The target is a DUF503 domain-containing protein from Poribacteria bacterium.

Target sequence: MVVGICTLYLVLPSGSSLKEKRQVVNSIRDRIKSRYNVSIAEVDNHNSIRQITIGIACVSNSLGHARKIMSNIIEFVGQNYIYETFDYEVEII

Starting nanobody, numbered sequentially along the chain: QVQLQESGGGLVQPGGSLRLSCAASGSGFNPNQMGWYRQPPGKQREWVATITSLVGPKYADSVKGRFAISRDNAKNTVYLQMNDLKPEDTAVYYCNAVKGNDQSWGQGTQVTVSS

This is the structural model for those sequences.
């Protein structure tokens, strides 16, 4: 049994509002939960207007499967949202 | 600390080409996203292109089809191939690297497109 952990870091473009940020966070969370069997939440920067930090976790029977799930999520978010910057960290334990 | 060093700027005629390079240095630093911004004379800095591991390249509409960003991961170096250059591409070009929510910036390299 392995646990996959992914942290996503997004910075939204200048001029964004806190309301717009929350809409983006809710959209990411809802769309990821509907596509993947993962736990997902905003884990830092809740009061920041532009900074988004999202934590994602999955349980899997293989390191390769856990990496694939996290890579798919990273690609999905990176390709389907507008941001100024985007980064991620992945750990399999 | 990460240090970024741009090179490859210069003076070029309209329709010409330049290739910018940006080397990232610093112990243990391997950013997932690197990119290029530019500041035209008298204007705010604007995004040009980024390249992100697992996501690939993204471009501003004004440079799509003319500019190509690429990366050599072994050298931690990002490149911007600029083709069909126009006077409006005249700017100081800045390299950028992202870690978490933080950004690191180079000193800039001047690109001047003039006949």
């Amino acid at each position: 049994m392995v646990v996959g952990i992914c942290t996503l870091y997004l910075v939204l473009p200048s001029g964004s509002s806190l309301k717009e940020k929350r809409q983006v966070v809710n959209s990411i969370r809802d769309r990821i939960k509907s596509r993947y069997n993962v736990s997902i939440a905003e884990v830092d920067n809740h009061n920041s207007i532009r900074q988004i930090t999202i934590g994602i976790a999955c349980v899997s029977n293989s390191l390769g499967h856990a990496r694939k799930i996290m890579s798919n999520i990273i690609e999905f978010v990176g390709q389907n949202y507008i941001y100024e910057t985007f980064d991620y960290e992945v750990e399999i334990i | 600390q990460v240090q970024l060093q741009e090179s490859g700027g210069g003076l070029v005629q309209p329709g010409g080409s330049l290739r910018l390079s940006c080397a990232a240095s610093g112990s243990g630093f391997n950013p997932n996203q690197m990119g290029w911004y530019r500041q035209p004379p008298g204007k705010q800095r604007e995004w040009v292109a980024t390249i992100t591991s697992l996501v690939g390249p993204k471009y501003a509409d004004s440079v799509k089809g003319r500019f190509a960003i690429s990366r050599d991961n072994a050298k931690n170096t990002v490149y911007l191939q600029m083709n069909d250059l126009k006077p409006e591409d005249t700017a100081v070009y800045y390299c950028n690297a992202v870690k978490g929510n933080d950004q690191s910036w180079g000193q800039g390299t001047q690109v001047t497109v003039s006949s």

Every structure here is computed, and every statement about binding rests on a prediction rather than a measurement.

Round 1 makes the change Gln33→Asn in the binder's CDR1, where glutamine lies against target Thr85 and hydrogen-bonds to the Phe86 backbone. Predicted affinity rises, and this becomes the reference. Asparagine keeps both contacts and also packs against Phe86, while binder Tyr37 and Trp47 gain hydrogen bonds to target Glu84. The shorter amide may let the nanobody sit closer to this strand, offsetting losses such as binder Lys99's salt bridge to target Glu89.

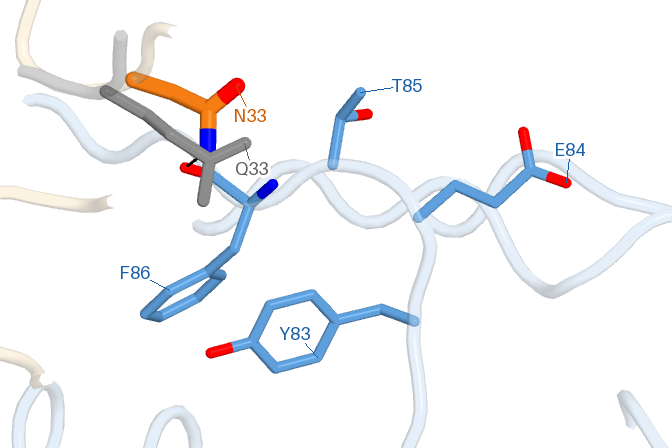
Gln33→Asn beside target Glu84, Thr85 and Phe86, with the old side chain gray, the new one orange and target residues blue. Each close-up shows one of several predicted models, with close polar atoms joined by dashes; only those that persist from model to model count as bonds in the text.

Round 2 combines Ser53→Asn + Lys99→Arg + Asn101→Leu. In CDR2, Ser53 hydrogen-bonds through its backbone to target Tyr88. In CDR3, Lys99 grazes target Asp87 and Glu89, and Asn101 rests on Tyr9 and hydrogen-bonds to Asn45. The variant comes out far behind in the prediction. No reliable complex emerges, so the cause is unresolved.

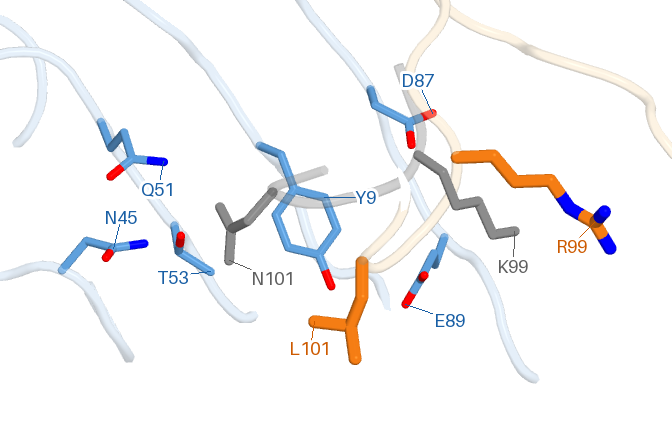
Asn101→Leu and Lys99→Arg overlaid on the reference pose, near target Tyr9, Asn45, Asp87 and Glu89.

Round 3 tries Asn33→Asp + Ser53→Thr + Leu54→Tyr. Asn33 holds target Thr85 and Phe86, Ser53 bonds to Tyr88, and Leu54 lies against Ile74 and Tyr88. Predicted affinity falls sharply, and the binder has no dependable placement. Aspartate might be repelled by target Glu84 and Asp87, but its effect is not isolated.

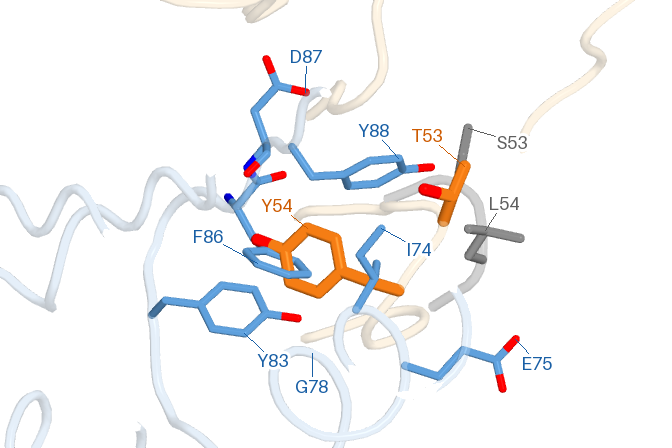
Leu54→Tyr and Ser53→Thr overlaid on the reference pose, near target Ile74 and Tyr88.

Round 4 brings Asn33→Thr + Leu54→Met + Lys58→Phe + Gly100→Ala. Besides the contacts at 33 and 54, this involves Lys58, which hydrogen-bonds to the backbone of target Gly78 and Tyr81 and leans on Tyr83, and Gly100, whose backbone bonds to Asp87. The modelled interaction gets weaker. Thr33 and Ala100 add contacts with target Asp87 and Tyr9 respectively, Met54 reaches Arg67 and Val90, and Phe58 lies along Glu75, Gly78 and Gln79. A phenyl ring cannot replace lysine's hydrogen bonds at the end of the helix, which may contribute.

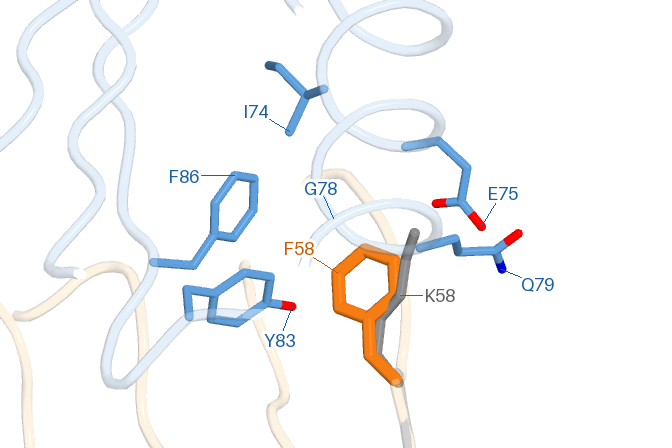
Lys58→Phe near target Glu75, Gly78, Gln79 and Tyr83, with the old binder overlaid on the new pose.

Round 5 tests Asn101→Leu alone, replacing the amide that touches target Tyr9 and bonds to Asn45. It underperforms badly in silico, with no trustworthy pose. This change could account for round 2 by itself, perhaps because this reference depends on that polar contact to position CDR3.

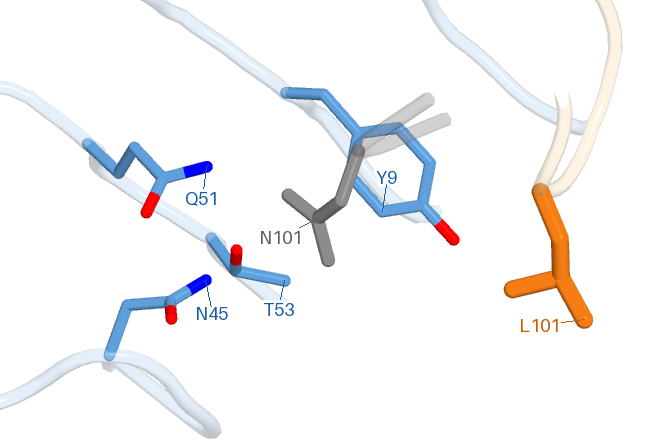
Asn101→Leu overlaid on the reference pose, near target Tyr9, Asn45, Gln51 and Thr53.

Round 6 makes Lys99→Leu, where lysine only skims target Asp87 and Glu89. Predicted affinity falls. Leucine just brushes Asp87, so the contacts explain little, but a positive charge may help near these acids even without a steady salt bridge.

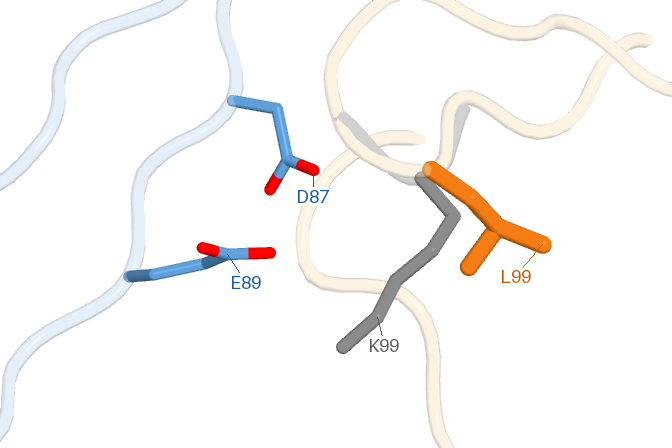
Lys99→Leu beside target Asp87 and Glu89.

Round 7 joins Asn33→Ser + Leu54→Tyr + Gly100→Arg. The old residues contact target Thr85 and Phe86, Ile74 and Tyr88, and Asp87, respectively. The modelled interaction gets much weaker. Arg100 forms a salt bridge with target Glu89 and Tyr54 adds contact with Ser71, but Ser33 hardly reaches Phe86, and binder Trp47 and Thr50 let go of target Glu84. A loosened hold on that strand may outweigh the gains.

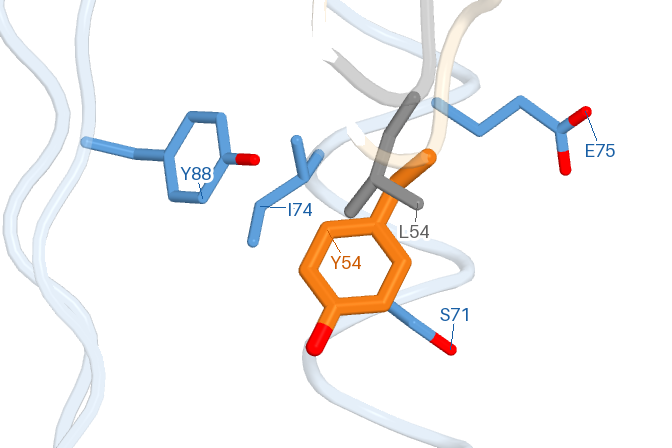
Leu54→Tyr among target Ser71, Ile74, Glu75 and Tyr88.

Round 8 alters CDR3 with Val98→Ile + Gly100→Leu + Asn101→Trp. Val98 rests on target Thr85, Gly100 bonds to Asp87, and Asn101 meets Tyr9 and Asn45. In silico the variant underperforms by a wide margin and finds no convincing pose. The added bulk may crowd the loop against the sheet.

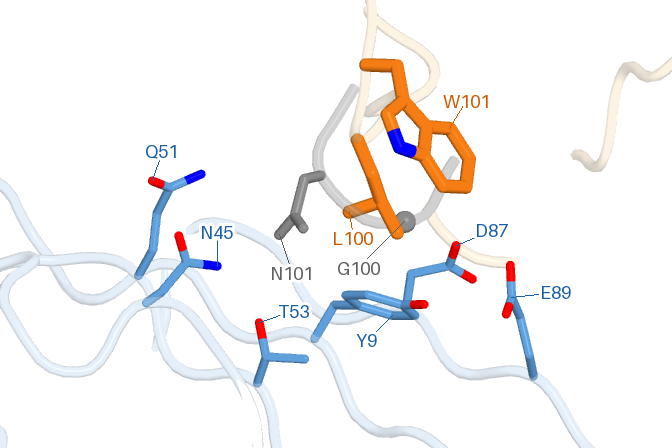
Asn101→Trp and Gly100→Leu overlaid on the reference pose, near target Tyr9, Asn45, Asp87 and Glu89.

Round 9 tries Thr52→Val + Leu54→Ser + Gly100→Arg. Thr52, in CDR2, bonds to the target Phe86 backbone and touches Phe86 and Tyr88. Leu54 contacts Ile74 and Tyr88, and Gly100 bonds to Asp87. The variant comes out ahead in the prediction and becomes the reference. Val52 keeps only the Phe86 packing and Ser54 makes faint contact, while Arg100 retains the backbone bond, lies against target Tyr9 and pairs with Glu89. Arginine suits that aromatic and acidic patch and plausibly helps, although round 7 shows it guarantees nothing.

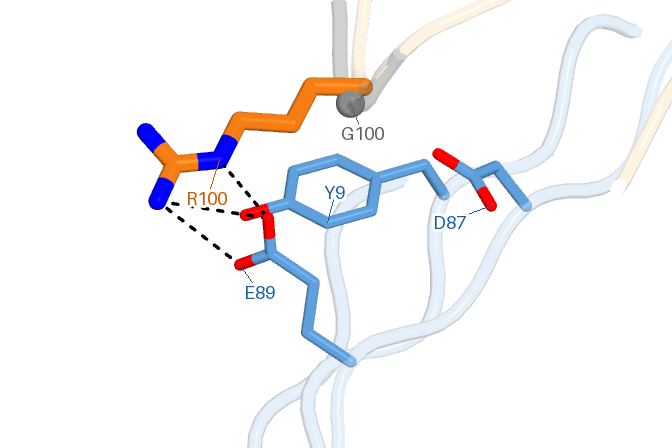
Gly100→Arg with target Tyr9, Asp87 and Glu89.

Round 10 combines Asn32→Trp + Asn33→His + Val55→Ser. Asn32, in CDR1, hydrogen-bonds to target Asp87 and the Tyr88 backbone, and Asn33 to the Phe86 backbone. Val55, in CDR2, sits against Gly78 and Phe86. Predicted affinity falls steeply, leaving no credible pose. Rings may fit poorly where small amides meet the strand, and serine offers less nonpolar surface than valine.

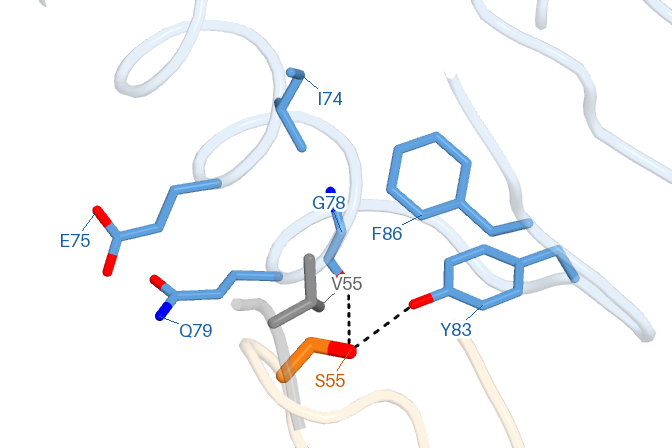
Val55→Ser near target Ile74, Gly78, Gln79 and Phe86.

Round 11 isolates Ser53→Asn, at a residue that bonds to target Tyr88 through its backbone. The modelled interaction is essentially unchanged, and the reference stays. The bond persists, as expected for one that needs no side chain, and binder Asn32 regains a hydrogen bond to Tyr88 without evident benefit.

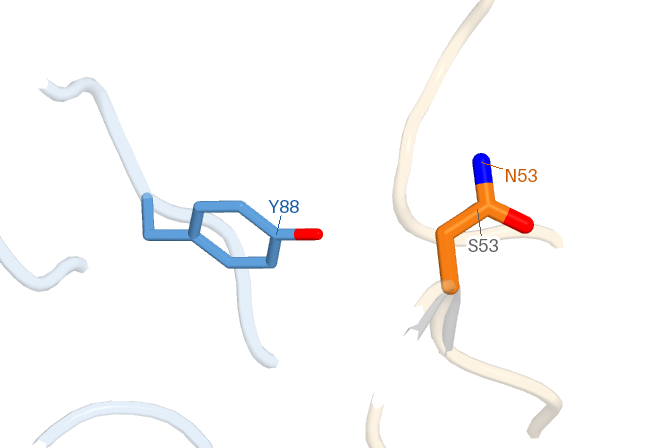
Ser53→Asn beside target Tyr88.

Round 12 tests Asn33→Thr, where asparagine packs against target Thr85 and Phe86 and bonds to the Phe86 backbone. The variant comes out behind in the prediction. Threonine keeps the hydrogen bond but loses the packing, suggesting that its branched shape fits this spot less well.

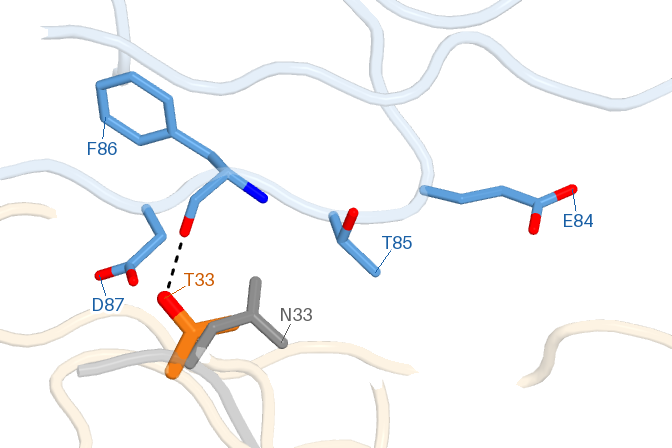
Asn33→Thr along target Glu84, Thr85, Phe86 and Asp87.

Round 13 makes Pro31→Phe + Ser53→Asn + Ser54→Leu + Asn101→Leu. Pro31, in CDR1, has no lasting target contact, and Ser53 bonds to target Tyr88. Ser54 grazes Glu75 and Tyr88, and Asn101 now only brushes Tyr9, Asn45, Gln51 and Thr53. The variant outperforms the reference in silico and replaces it. Phe31 still makes no stable contact and Asn53 keeps the backbone bond. Leu54 packs against target Ser71, Ile74 and Tyr88, Leu101 covers Tyr9, Val11 and Gln51, and Arg100 gains a hydrogen bond to Tyr9, though Asn33 loses its packing.

The added nonpolar contact is a likely source of the gain, but no change is isolated. Unlike in round 5, Leu101 replaces an asparagine that has already lost its bond to target Asn45, and Arg100 may now steady the loop.

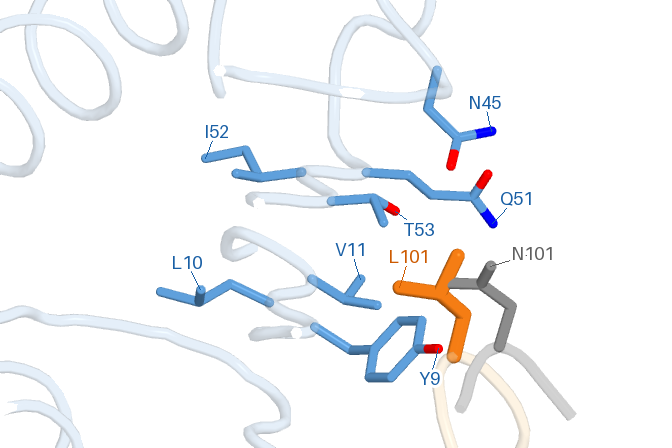
Asn101→Leu near target Tyr9, Val11, Asn45 and Gln51.

Round 14 tries Asn32→Thr + Asn53→His + Val98→Ala + Leu101→Gln. Asn32 hydrogen-bonds to target Asp87 and Tyr88, Asn53 bonds to Tyr88, Val98 touches Thr85, and Leu101 covers Tyr9, Val11 and Gln51. The modelled interaction gets far weaker. His53 and Ala98 preserve their contacts, and Gln101 even adds hydrogen bonds to target Leu10, Asn45, Ile52 and Thr53. Thr32, however, only leans on Tyr88. The lost bonds at 32 may matter more than the new ones, which carry the cost of stripping water from polar groups.

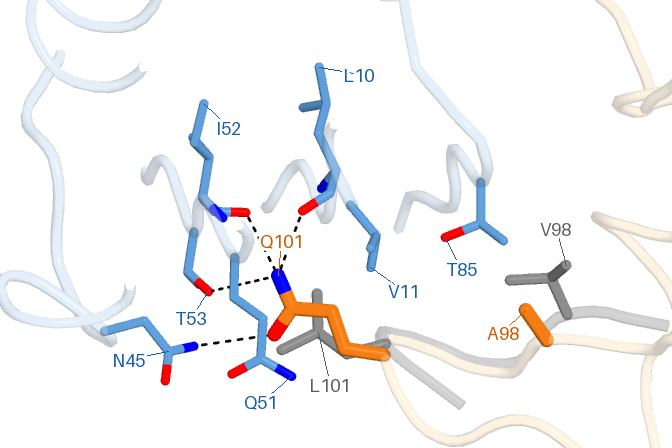
Leu101→Gln and Val98→Ala near target Val11, Asn45, Gln51, Thr53 and Thr85.

Round 15 brings Leu54→Ile + Val55→Gln + Lys58→Leu. Leu54 contacts target Ser71, Ile74 and Tyr88. Val55 nestles among Ile74, Gly78, Gln79 and Phe86, and Lys58 bonds to Tyr83 and the Gly78 backbone. Predicted affinity falls a long way. Ile54 trades Ser71 for Glu75, Gln55 bonds to the helix backbone but leaves Ile74 and Phe86, and Leu58 merely rests on Tyr83. Losing both valine's hydrophobic fit and lysine's hydrogen bonds probably hurts.

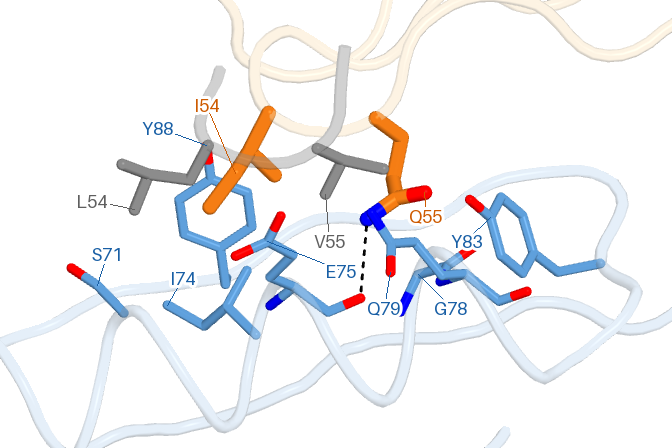
Val55→Gln and Leu54→Ile near target Ser71, Ile74, Glu75, Gly78, Gln79 and Tyr88.

Round 16 joins Asn53→Trp + Leu54→Gln + Val55→Leu, at the CDR2 residues that bond to target Tyr88 and pack around Ile74 and Phe86. The design underperforms in silico. Trp53 only grazes Tyr88, Gln54 has no persistent contact, and Leu55 touches just Glu75 and Phe86. The larger residues seem to seat the loop less well between helix and strand.

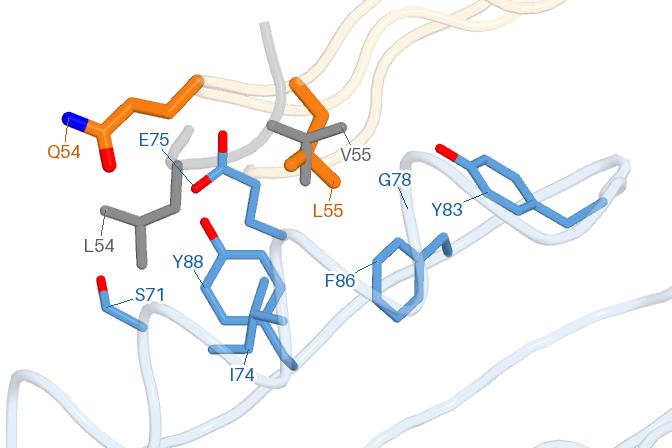
Val55→Leu and Leu54→Gln near target Ile74, Glu75, Phe86 and Tyr88.

Round 17 combines Asn33→Lys + Leu54→Val + Lys99→Ala + Leu101→Ala. Asn33 bonds to the target Phe86 backbone, Lys99 skims Asp87, and the leucines cover the Ile74 and Val11 patches. The variant comes out far behind in the prediction, with no reliable placement. Smaller side chains on both patches and a long one at 33 could each contribute.

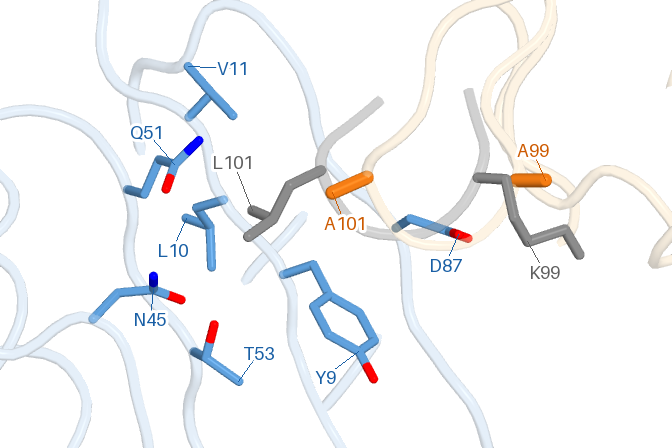
Leu101→Ala and Lys99→Ala overlaid on the reference pose, near target Tyr9, Val11, Gln51 and Asp87.

The best design is the round 13 reference, which has a confidently modelled interface and far higher predicted affinity than the start. It carries Pro31→Phe + Gln33→Asn + Thr52→Val + Ser53→Asn + Gly100→Arg + Asn101→Leu.

Final sequence: QVQLQESGGGLVQPGGSLRLSCAASGSGFNFNNMGWYRQPPGKQREWVATIVNLVGPKYADSVKGRFAISRDNAKNTVYLQMNDLKPEDTAVYYCNAVKRLDQSWGQGTQVTVSS

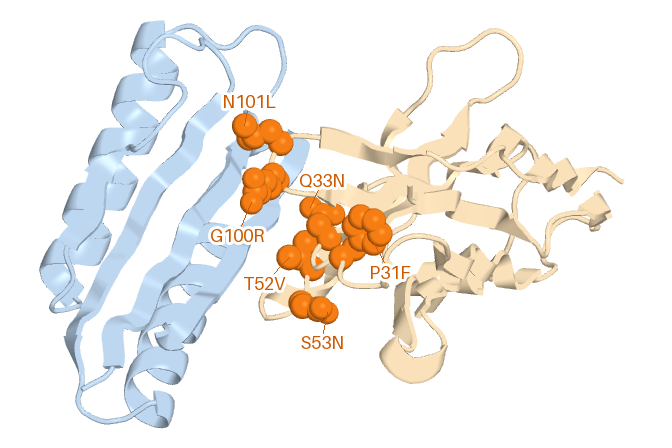
The final complex, target pale blue and binder pale orange, with side chains that differ from the start as orange spheres.

For this target, the predictions favor a binder that hydrogen-bonds along the strand from Phe86 to Tyr88 and packs on either side of it. Small amides suit binder positions 32 and 33, while 53 contributes through its backbone and accepts serine or asparagine. Val52, Leu54 and Val55 supply compact nonpolar contact around target Ile74, Phe86 and Tyr88, and Lys58 donates hydrogen bonds at the end of the helix. In CDR3, the predictions favor lysine at 99 and arginine at 100 near target Asp87 and Glu89, with Leu101 over Tyr9 and Val11, though that leucine succeeds only in a design that also has Arg100.

They disfavor threonine at 33 and leucine at 99. Less certainly, since the changes came in groups, they disfavor replacing Asn32 or Lys58, putting polar residues at 55, and adding bulky rings at 32, 33, 54 or 101.